The binder covers a surface of the NIP7 homolog, a 60S ribosome subunit biogenesis protein, that includes an exposed strand and a neighbouring, largely hydrophobic patch formed mainly by helices. The structures here, and every call on whether binding rises, falls or holds, are computed rather than measured.

Target sequence: MRPLEESEVAQVFEKLFKFIGKNLRNVLESSSSSGGGERKGKGKGNDSDDEEEEEQGVGFCFRLHKQRVYYVKDEIVKRATNISREQLVTLGQNIGKFTHSGKFRLTIGALDLLAQHGKYKMWVKPTSEMSFLYGNHLLKSGLGRVTENTPTNQGVVILSMSDVPLGFGVCAKSTQECRKADPSAVVCFHQADIGEYLRAEDDMVPGKKE

Starting minibinder, 68 residues: MINAIAFQILYIFGLIVKGSGYEEISLASYLLGDPSNKKFKDYSKEENDEPIRKLLEVFSKSFFKRYR

A model of the two together, with the target as the first chain:
């Protein structure tokens, strides 16, 4: 498990930006180990590993393992340092993967990160929750709420009417278009949902089954 | 006291090592308490909703936990 290279960081952050916009800065600031070219702590001190936590989300990093990107606490990475790459199955949250084409794609493990920082949301009616959790696109008839001024093609987090994050996708329609849409029209293209932990379980473990 | 919340933490933020046995556990069977370790794809269509509803319960509990 290694830090991301600059080109890899750029791809990951491009995809994250689609969902979290300006809040990507907060993610960058919490990602102390991936962006540092400098050797902070050159001053010889007895710095404790349990030095005071600085900010929310501080102490996370991005790591690459078998084409999958993990967002993980620095503390957990330290505890995993004595595990060989061949023995390591997963570490922390798999937020996405690089496909065979070399392009990065966010996967369901990103949901917590996107829900924490994302501005734009759609809420699914109870009667349409299971349909979304089977991987179907969100139709107007299943749309309960949408954030104001959500643009077309915006990355959105999909929530239940009880504010439980279910997944994420890309708006097919803006807020105004959603209000006028026919009940059978797609309002959000599905990208990922928590049901994937069941349906795609084998795909979440590197080297088990592609 | 290992429960669905603990499993969710291990799956989202945890560490799985080859040969530990965790990489072979069916999440569907775990959520249902089914000792067969049957995979989600091997449940009948009529049975598919139950593991998804259990998974939703687990995620609902984790998002309601606030520490201040």
């Amino acid at each position: 498990m290694r830090p991301l290279e600059e080109s890899e960081v750029a791809q990951v952050f491009e995809k994250l930006f689609k969902f979290i916009g300006k809040n990507l800065r907060n993610v960058l600031e919490s990602s102390s180990s991936s962006g540092g070219g400098e050797r902070k702590g050159k001053g010889k001190g007895n710095d404790s590993d349990d030095e005071e936590e600085e900010e929310q989300g501080v102490g996370f990093c991005f790591r690459l393992h078998k084409q999958r990107v993990y967002y993980v606490k620095d503390e957990i990475v330290k505890r995993a340092t004595n595990i060989s790459r061949e023995q390591l199955v997963t570490l922390g949250q798999n937020i996405g993967k690089f496909t065979h084409s070399g392009k990065f794609r966010l996967t369901i493990g990103a949901l917590d990160l996107l829900a924490q920082h994302g501005k734009y949301k759609m809420w699914v009616k109870p009667t349409s929750e299971m349909s979304f959790l089977y991987g179907n696109h969100l139709l107007k008839s299943g749309l309960g709420r949408v954030t104001e001024n959500t643009p077309t093609n915006q990355g959105v987090v999909i929530l239940s009417m009880s504010d439980v994050p279910l997944g994420f996708g890309v708006c097919a329609k803006s807020t105004q278009e959603c209000r006028k849409a026919d009940p059978s029209a797609v309002v959000c293209f599905h990208q990922a949902d928590i049901g994937e932990y069941l349906r795609a379980e084998d795909d979440m473990v590197p080297g088990k089954k592609e | 006291m290992i429960n669905a919340i603990a499993f969710q933490i291990l799956y989202i933020f945890g560490l799985i090592v080859k040969g530990s046995g965790y990489e072979e556990i069916s999440l569907a069977s775990y959520l249902l308490g089914d000792p067969s370790n049957k995979k989600f794809k091997d449940y009948s269509k009529e049975e598919n909703d139950e593991p998804i509803r259990k998974l939703l319960e687990v995620f609902s509990k984790s998002f309601f936990k606030r520490y201040r």

Each step mutates the current lead, meaning the best binder so far, and is compared with it.

## Step 1

Q: Binder I16 pairs with the target strand at V89 and T90, E24 grazes target K208, and F40 rests on target L198 and R199. Is I16Y/E24H/F40A worth pursuing?

A: No, it is predicted to bind far worse, with no reliable placement on the target. Losing the F40 ring may contribute, but the mutations are not separated.

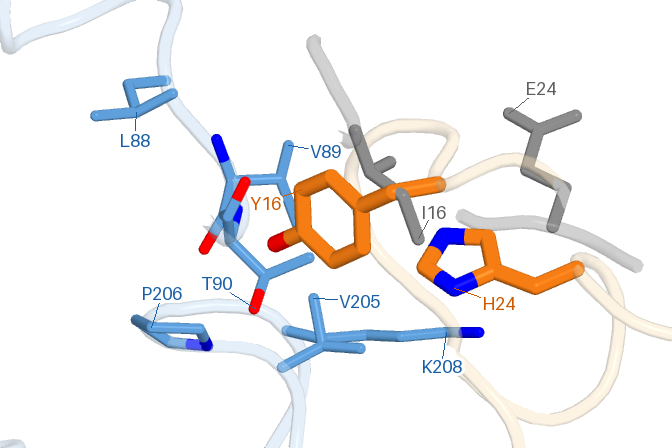
I16Y/E24H overlaid on the earlier pose near target V89, T90 and K208, with old side chains gray, new ones orange and target residues blue. The close-ups each come from a single predicted structure, whose polar contacts are dashed; some don't hold up in repeat predictions, and the text doesn't count them.

## Step 2

Q: Binder loop residue I12 lies against target Q93. Does I12P strengthen the binder's hold?

A: Yes, predicted binding strengthens, and this becomes the current lead. Proline keeps the contact, while binder N3 and I5 reach target E201 and I5 meets target Y197; binder E23 loses its contacts. Proline may stiffen the loop in a useful shape.

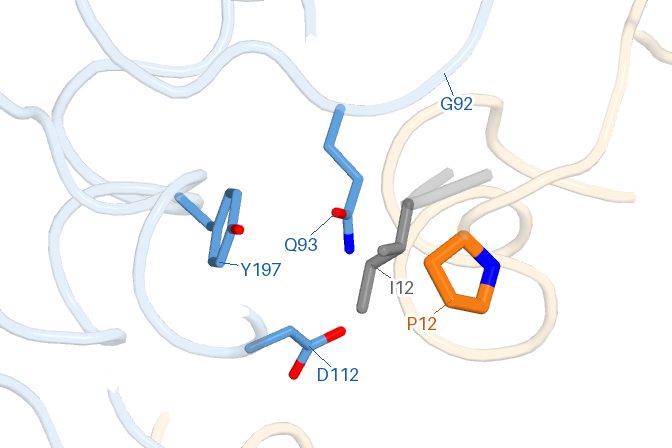
I12P near target G92 and Q93.

## Step 3

Q: Binder F64, in the third helix, skims target S162, D163 and V164. Is F64I likely to gain or lose affinity?

A: Likely neither; modelled affinity holds. Isoleucine makes no lasting contact, and binder Y67 gains a hydrogen bond to target D112. The ring apparently adds little.

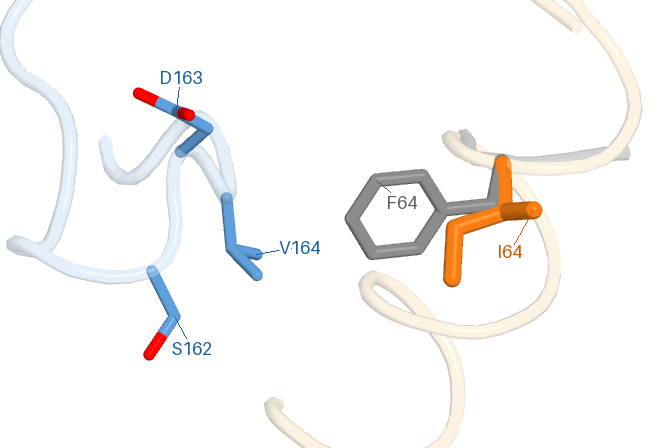
F64I beside target S162, D163 and V164.

## Step 4

Q: Binder F13 sits against target F60 and K73, E24 has no stable partner, and I25 brushes target E201. What verdict would you give the loop mutations F13D/E24Q/I25L?

A: Strongly unfavourable; predicted binding plunges and no dependable complex emerges. Partly burying aspartate's charge could be costly, though no mutation can be singled out.

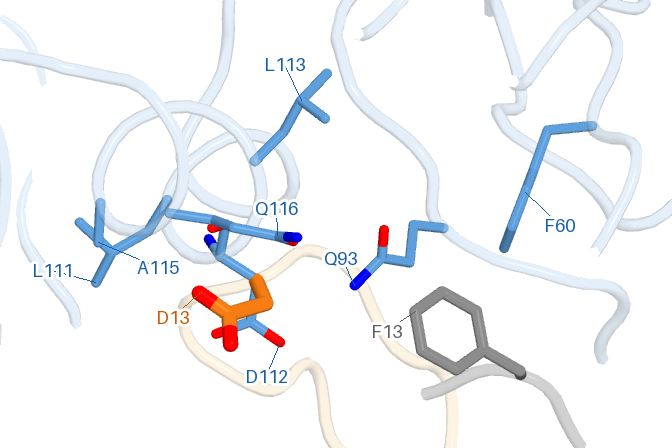
F13D overlaid on the earlier pose near target F60 and Q93.

## Step 5

Q: Binder strand residue I16 meets target V89 and T90 through packing and backbone hydrogen bonds. Is I16R worth pursuing?

A: Not for binding, which is predicted to be about unchanged. Arginine preserves both interactions and adds a hydrogen bond with target T90, while binder Q8 loses one. Backbone pairing probably matters most here.

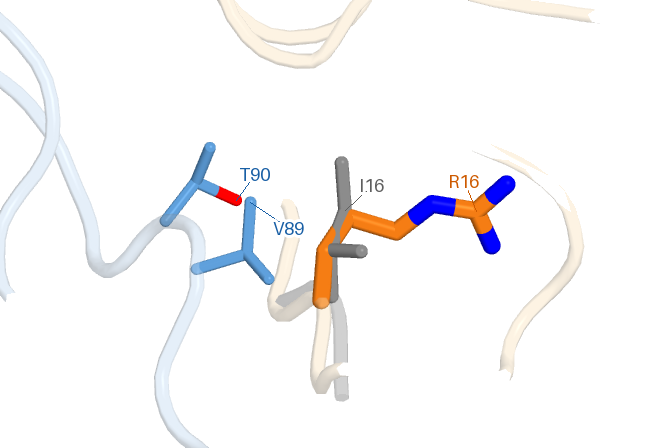
I16R against target V89 and T90.

## Step 6

Q: Does I16T, at that same pairing with target V89 and T90, tighten the binder's grip?

A: No, computed binding stays roughly where it was. Threonine retains the backbone pairing and trades packing for hydrogen bonds to target T90, seemingly an even exchange.

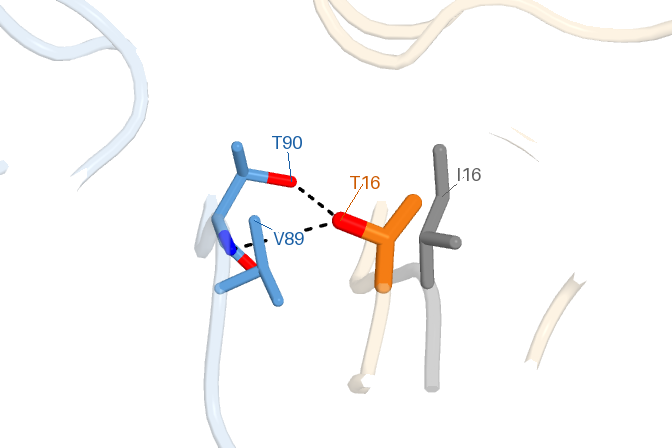
I16T against target V89 and T90.

## Step 7

Q: Binder A28, in the second helix, only just reaches target L198. Should A28M gain or lose affinity?

A: Probably neither, by the prediction. Methionine settles against target L198, but binder P51 loses that contact, so one may simply replace the other.

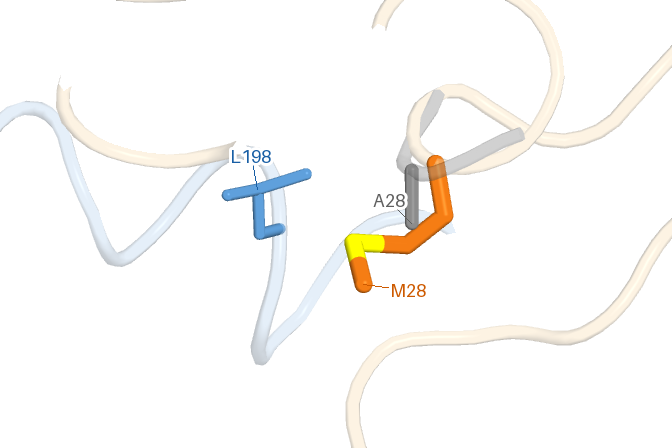
A28M beside target L198.

## Step 8

Q: Binder R66, in the third helix, forms a salt bridge with target D112. What is your verdict on R66Y?

A: Neutral; predicted binding is flat. Tyrosine only grazes target D112, suggesting that the bridge is dispensable, as exposed ion pairs often are.

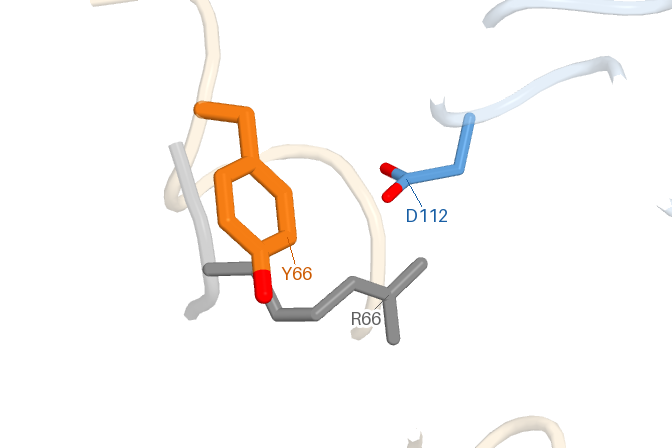
R66Y near target D112, with the old binder overlaid on the new pose.

## Step 9

Q: Along the binder's third helix, L55 contacts target I194 and L198, S60 target V164, and F63 target A115 and P165. Is L55P/S60D/F63I worth pursuing?

A: No, it is expected to bind far worse, and no convincing bound arrangement appears. Proline may break the helix, and aspartate brings charge to a nonpolar surface, but their separate effects are unknown.

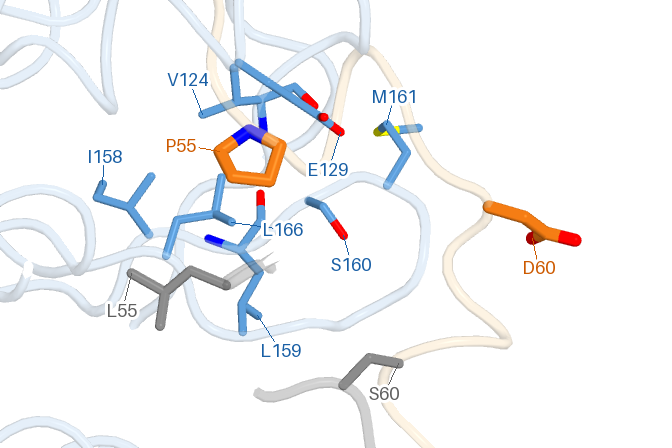
L55P/S60D overlaid on the earlier pose near target E129 and L166.

## Step 10

Q: Binder strand residue V17 nestles against target I83. Does V17W strengthen binding?

A: No, modelled binding gets much weaker, leaving no trustworthy pose. Tryptophan is probably too bulky to fit while the strands stay paired.

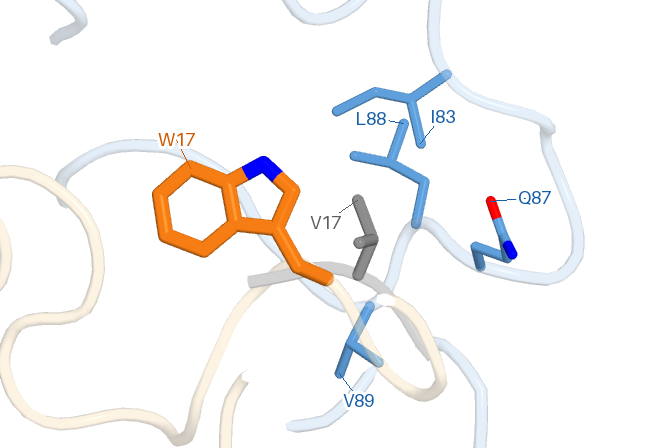
V17W near target I83, Q87, L88 and V89.

## Step 11

Q: The small binder residue S60 touches target V164. Is S60Y likely to gain or lose affinity?

A: It is predicted to lose affinity. Tyrosine contacts target L133 and I194 instead, while binder I5, K18 and D49 each lose a contact. The large ring may nudge the binder out of position.

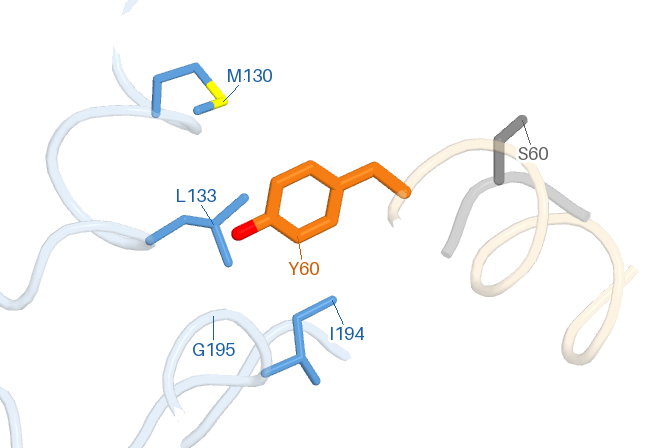
S60Y near target L133 and I194, with the old binder overlaid on the new pose.

## Step 12

Q: Binder R53, in the third helix, leans on target M130. What verdict does R53K deserve?

A: Neutral; computed binding is level. Lysine gives up that contact, perhaps cheaply because binder D49 and I52 also cover the methionine.

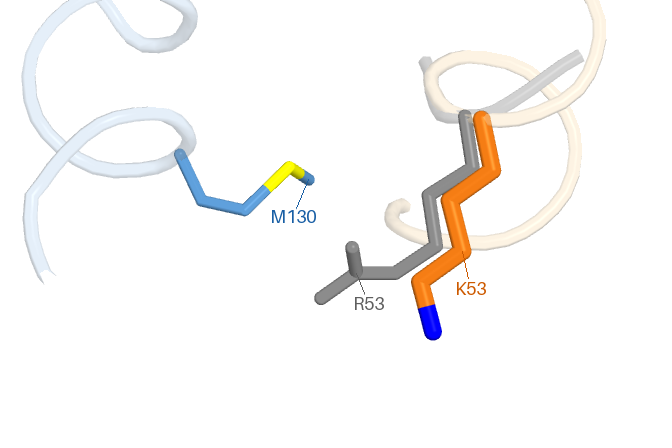
R53K beside target M130.

## Step 13

Q: Binder I9 touches target Y197, K39 forms a salt bridge with target D202, and F64 skims the target loop from S162 to V164. Is I9M/K39H/F64Y worth pursuing?

A: Not for binding; the prediction hardly moves. Binder M9 and H39 make no persistent contacts, and Y64 merely brushes target S162. The lost interactions appear peripheral.

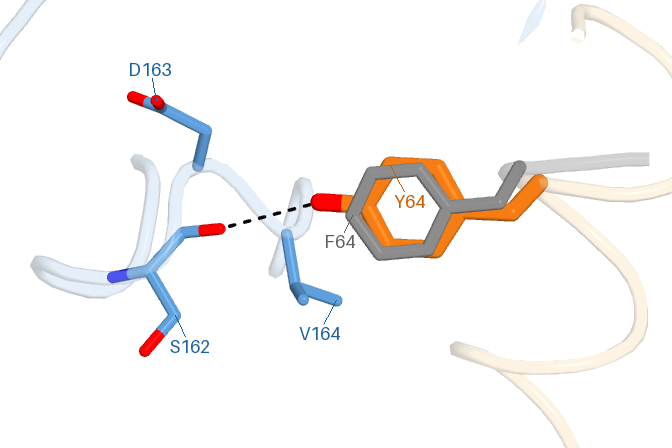
F64Y beside target S162, D163 and V164.

## Step 14

Q: Y67, near the binder's C-terminus, rests on target Q116. Does Y67L improve the hold?

A: No, expected binding stays about the same. Leucine lets go of target Q116, so this helix tip probably contributes little.

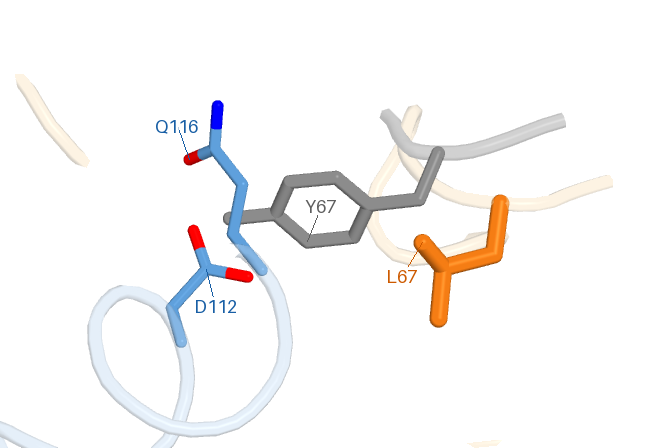
Y67L near target D112 and Q116.

## Step 15

Q: Binder V17 contacts target I83. Would V17I gain or lose affinity?

A: Likely neither; predicted affinity holds. Isoleucine touches target I83 and also Q87. The site seems to accept an extra carbon, though not tryptophan's bulk.

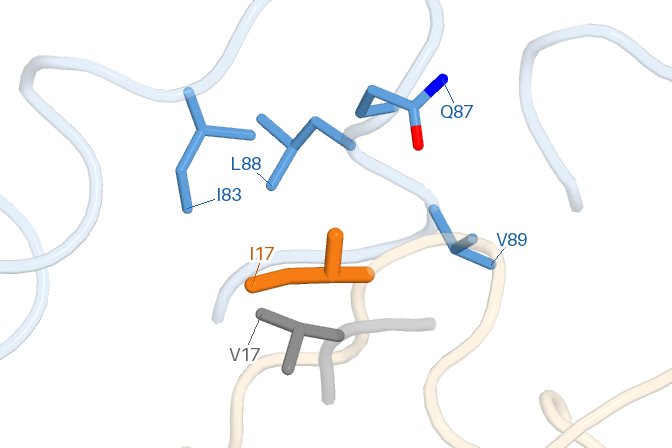
V17I near target I83 and Q87.

## Step 16

Q: Binder loop residue F40 lies on target L198 and R199. How would you judge F40R?

A: Unfavourable; modelled binding goes down. Arginine forms salt bridges with target E201 and D202, but the ring's packing disappears and binder I52 leaves target Y134. Ion pairs apparently cannot replace nonpolar contact here.

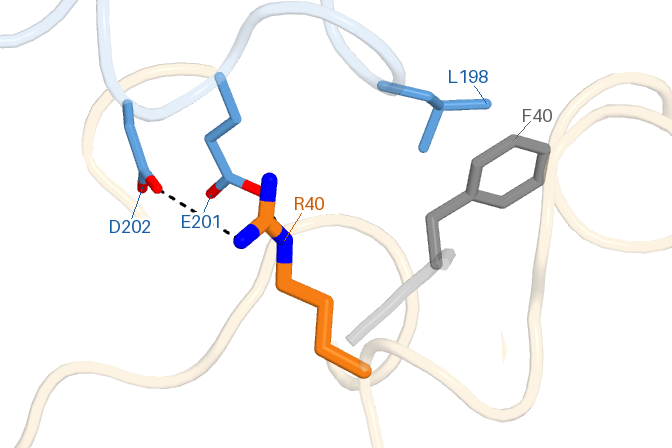
F40R near target L198, E201 and D202, with the old binder overlaid on the new pose.

## Step 17

Q: The ring of binder F13 presses against target F60 and K73. Is F13Q worth pursuing?

A: Yes, it is predicted to bind far better and becomes the current lead. Glutamine keeps both contacts, adds target V72, and hydrogen-bonds to target Q93 and the backbone of target Y71 and K73. Its neutral amide both donates and accepts hydrogen bonds, probably satisfying groups that phenylalanine or the shorter, charged aspartate cannot.

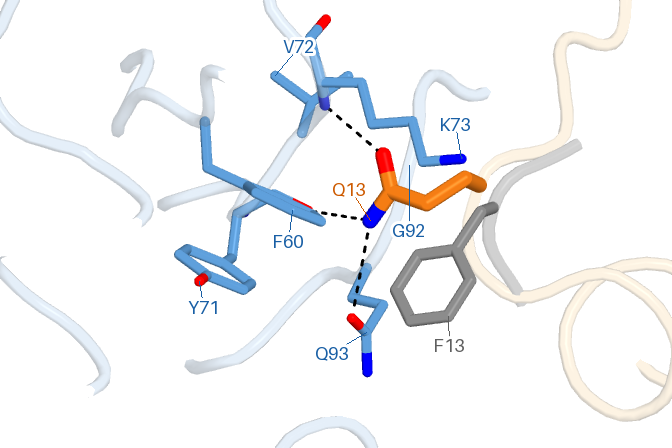
F13Q among target F60, Y71, V72, K73 and Q93.

## Step 18

Q: Binder I16 pairs with target V89 and T90, N48 touches target Y134, and F63 contacts target D112, A115 and P165. Does I16L/N48K/F63W strengthen binding?

A: Yes, predicted binding improves, making this the current lead. All three positions keep their partners. Binder F7 gains target T90 and binder L15 gains target R79 and A80, while some other contacts lapse. The contacts do not clearly explain the gain, and no single mutation can be credited.

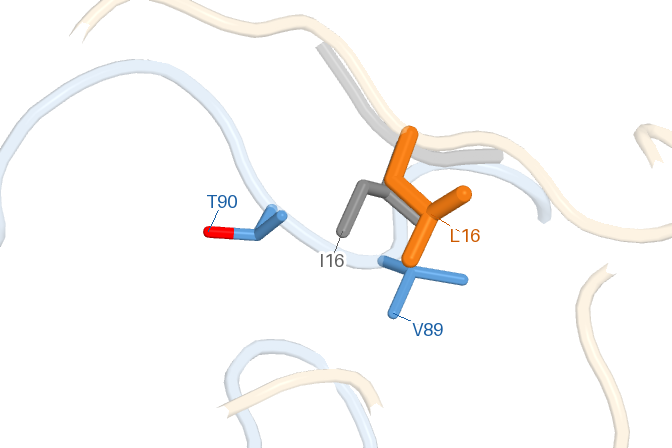
I16L against target V89 and T90.

## What the predictions favour

The best design overall carries I12P/F13Q/I16L/N48K/F63W and is predicted to bind far better than the start.

Final sequence: MINAIAFQILYPQGLLVKGSGYEEISLASYLLGDPSNKKFKDYSKEEKDEPIRKLLEVFSKSWFKRYR

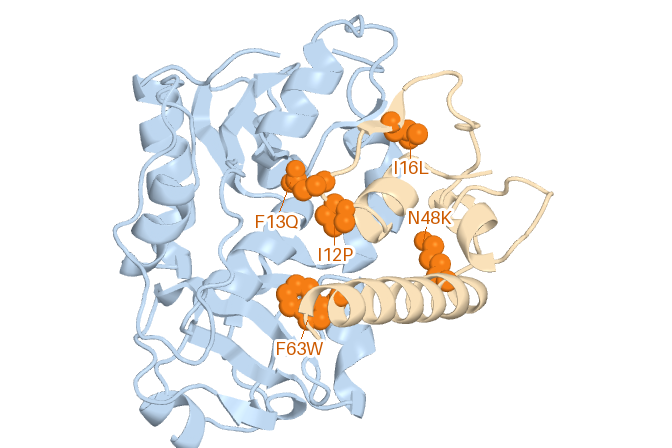
The final complex, with the target pale blue, the binder pale orange and side chains that differ from the start as orange spheres.

In the binder's loop, the predictions favour proline at 12 and glutamine at 13, which hydrogen-bonds to the target backbone. The following strand should pair with target V89 and T90, with leucine packing at 15 and a compact branched side chain at 17. Position 16 tolerates varied chemistry.

On the target's helical patch, they favour nonpolar cover: binder L27, F40, I52 and L55 around target L198, and aromatics at 59 and 63 near target P165, though only F40 is varied alone. Binder positions 28, 53, 64, 66 and 67 look forgiving. Avoid large rings at 17 and 60 and arginine at 40 and, less certainly, aspartate at 13 or 60 and proline within the third helix.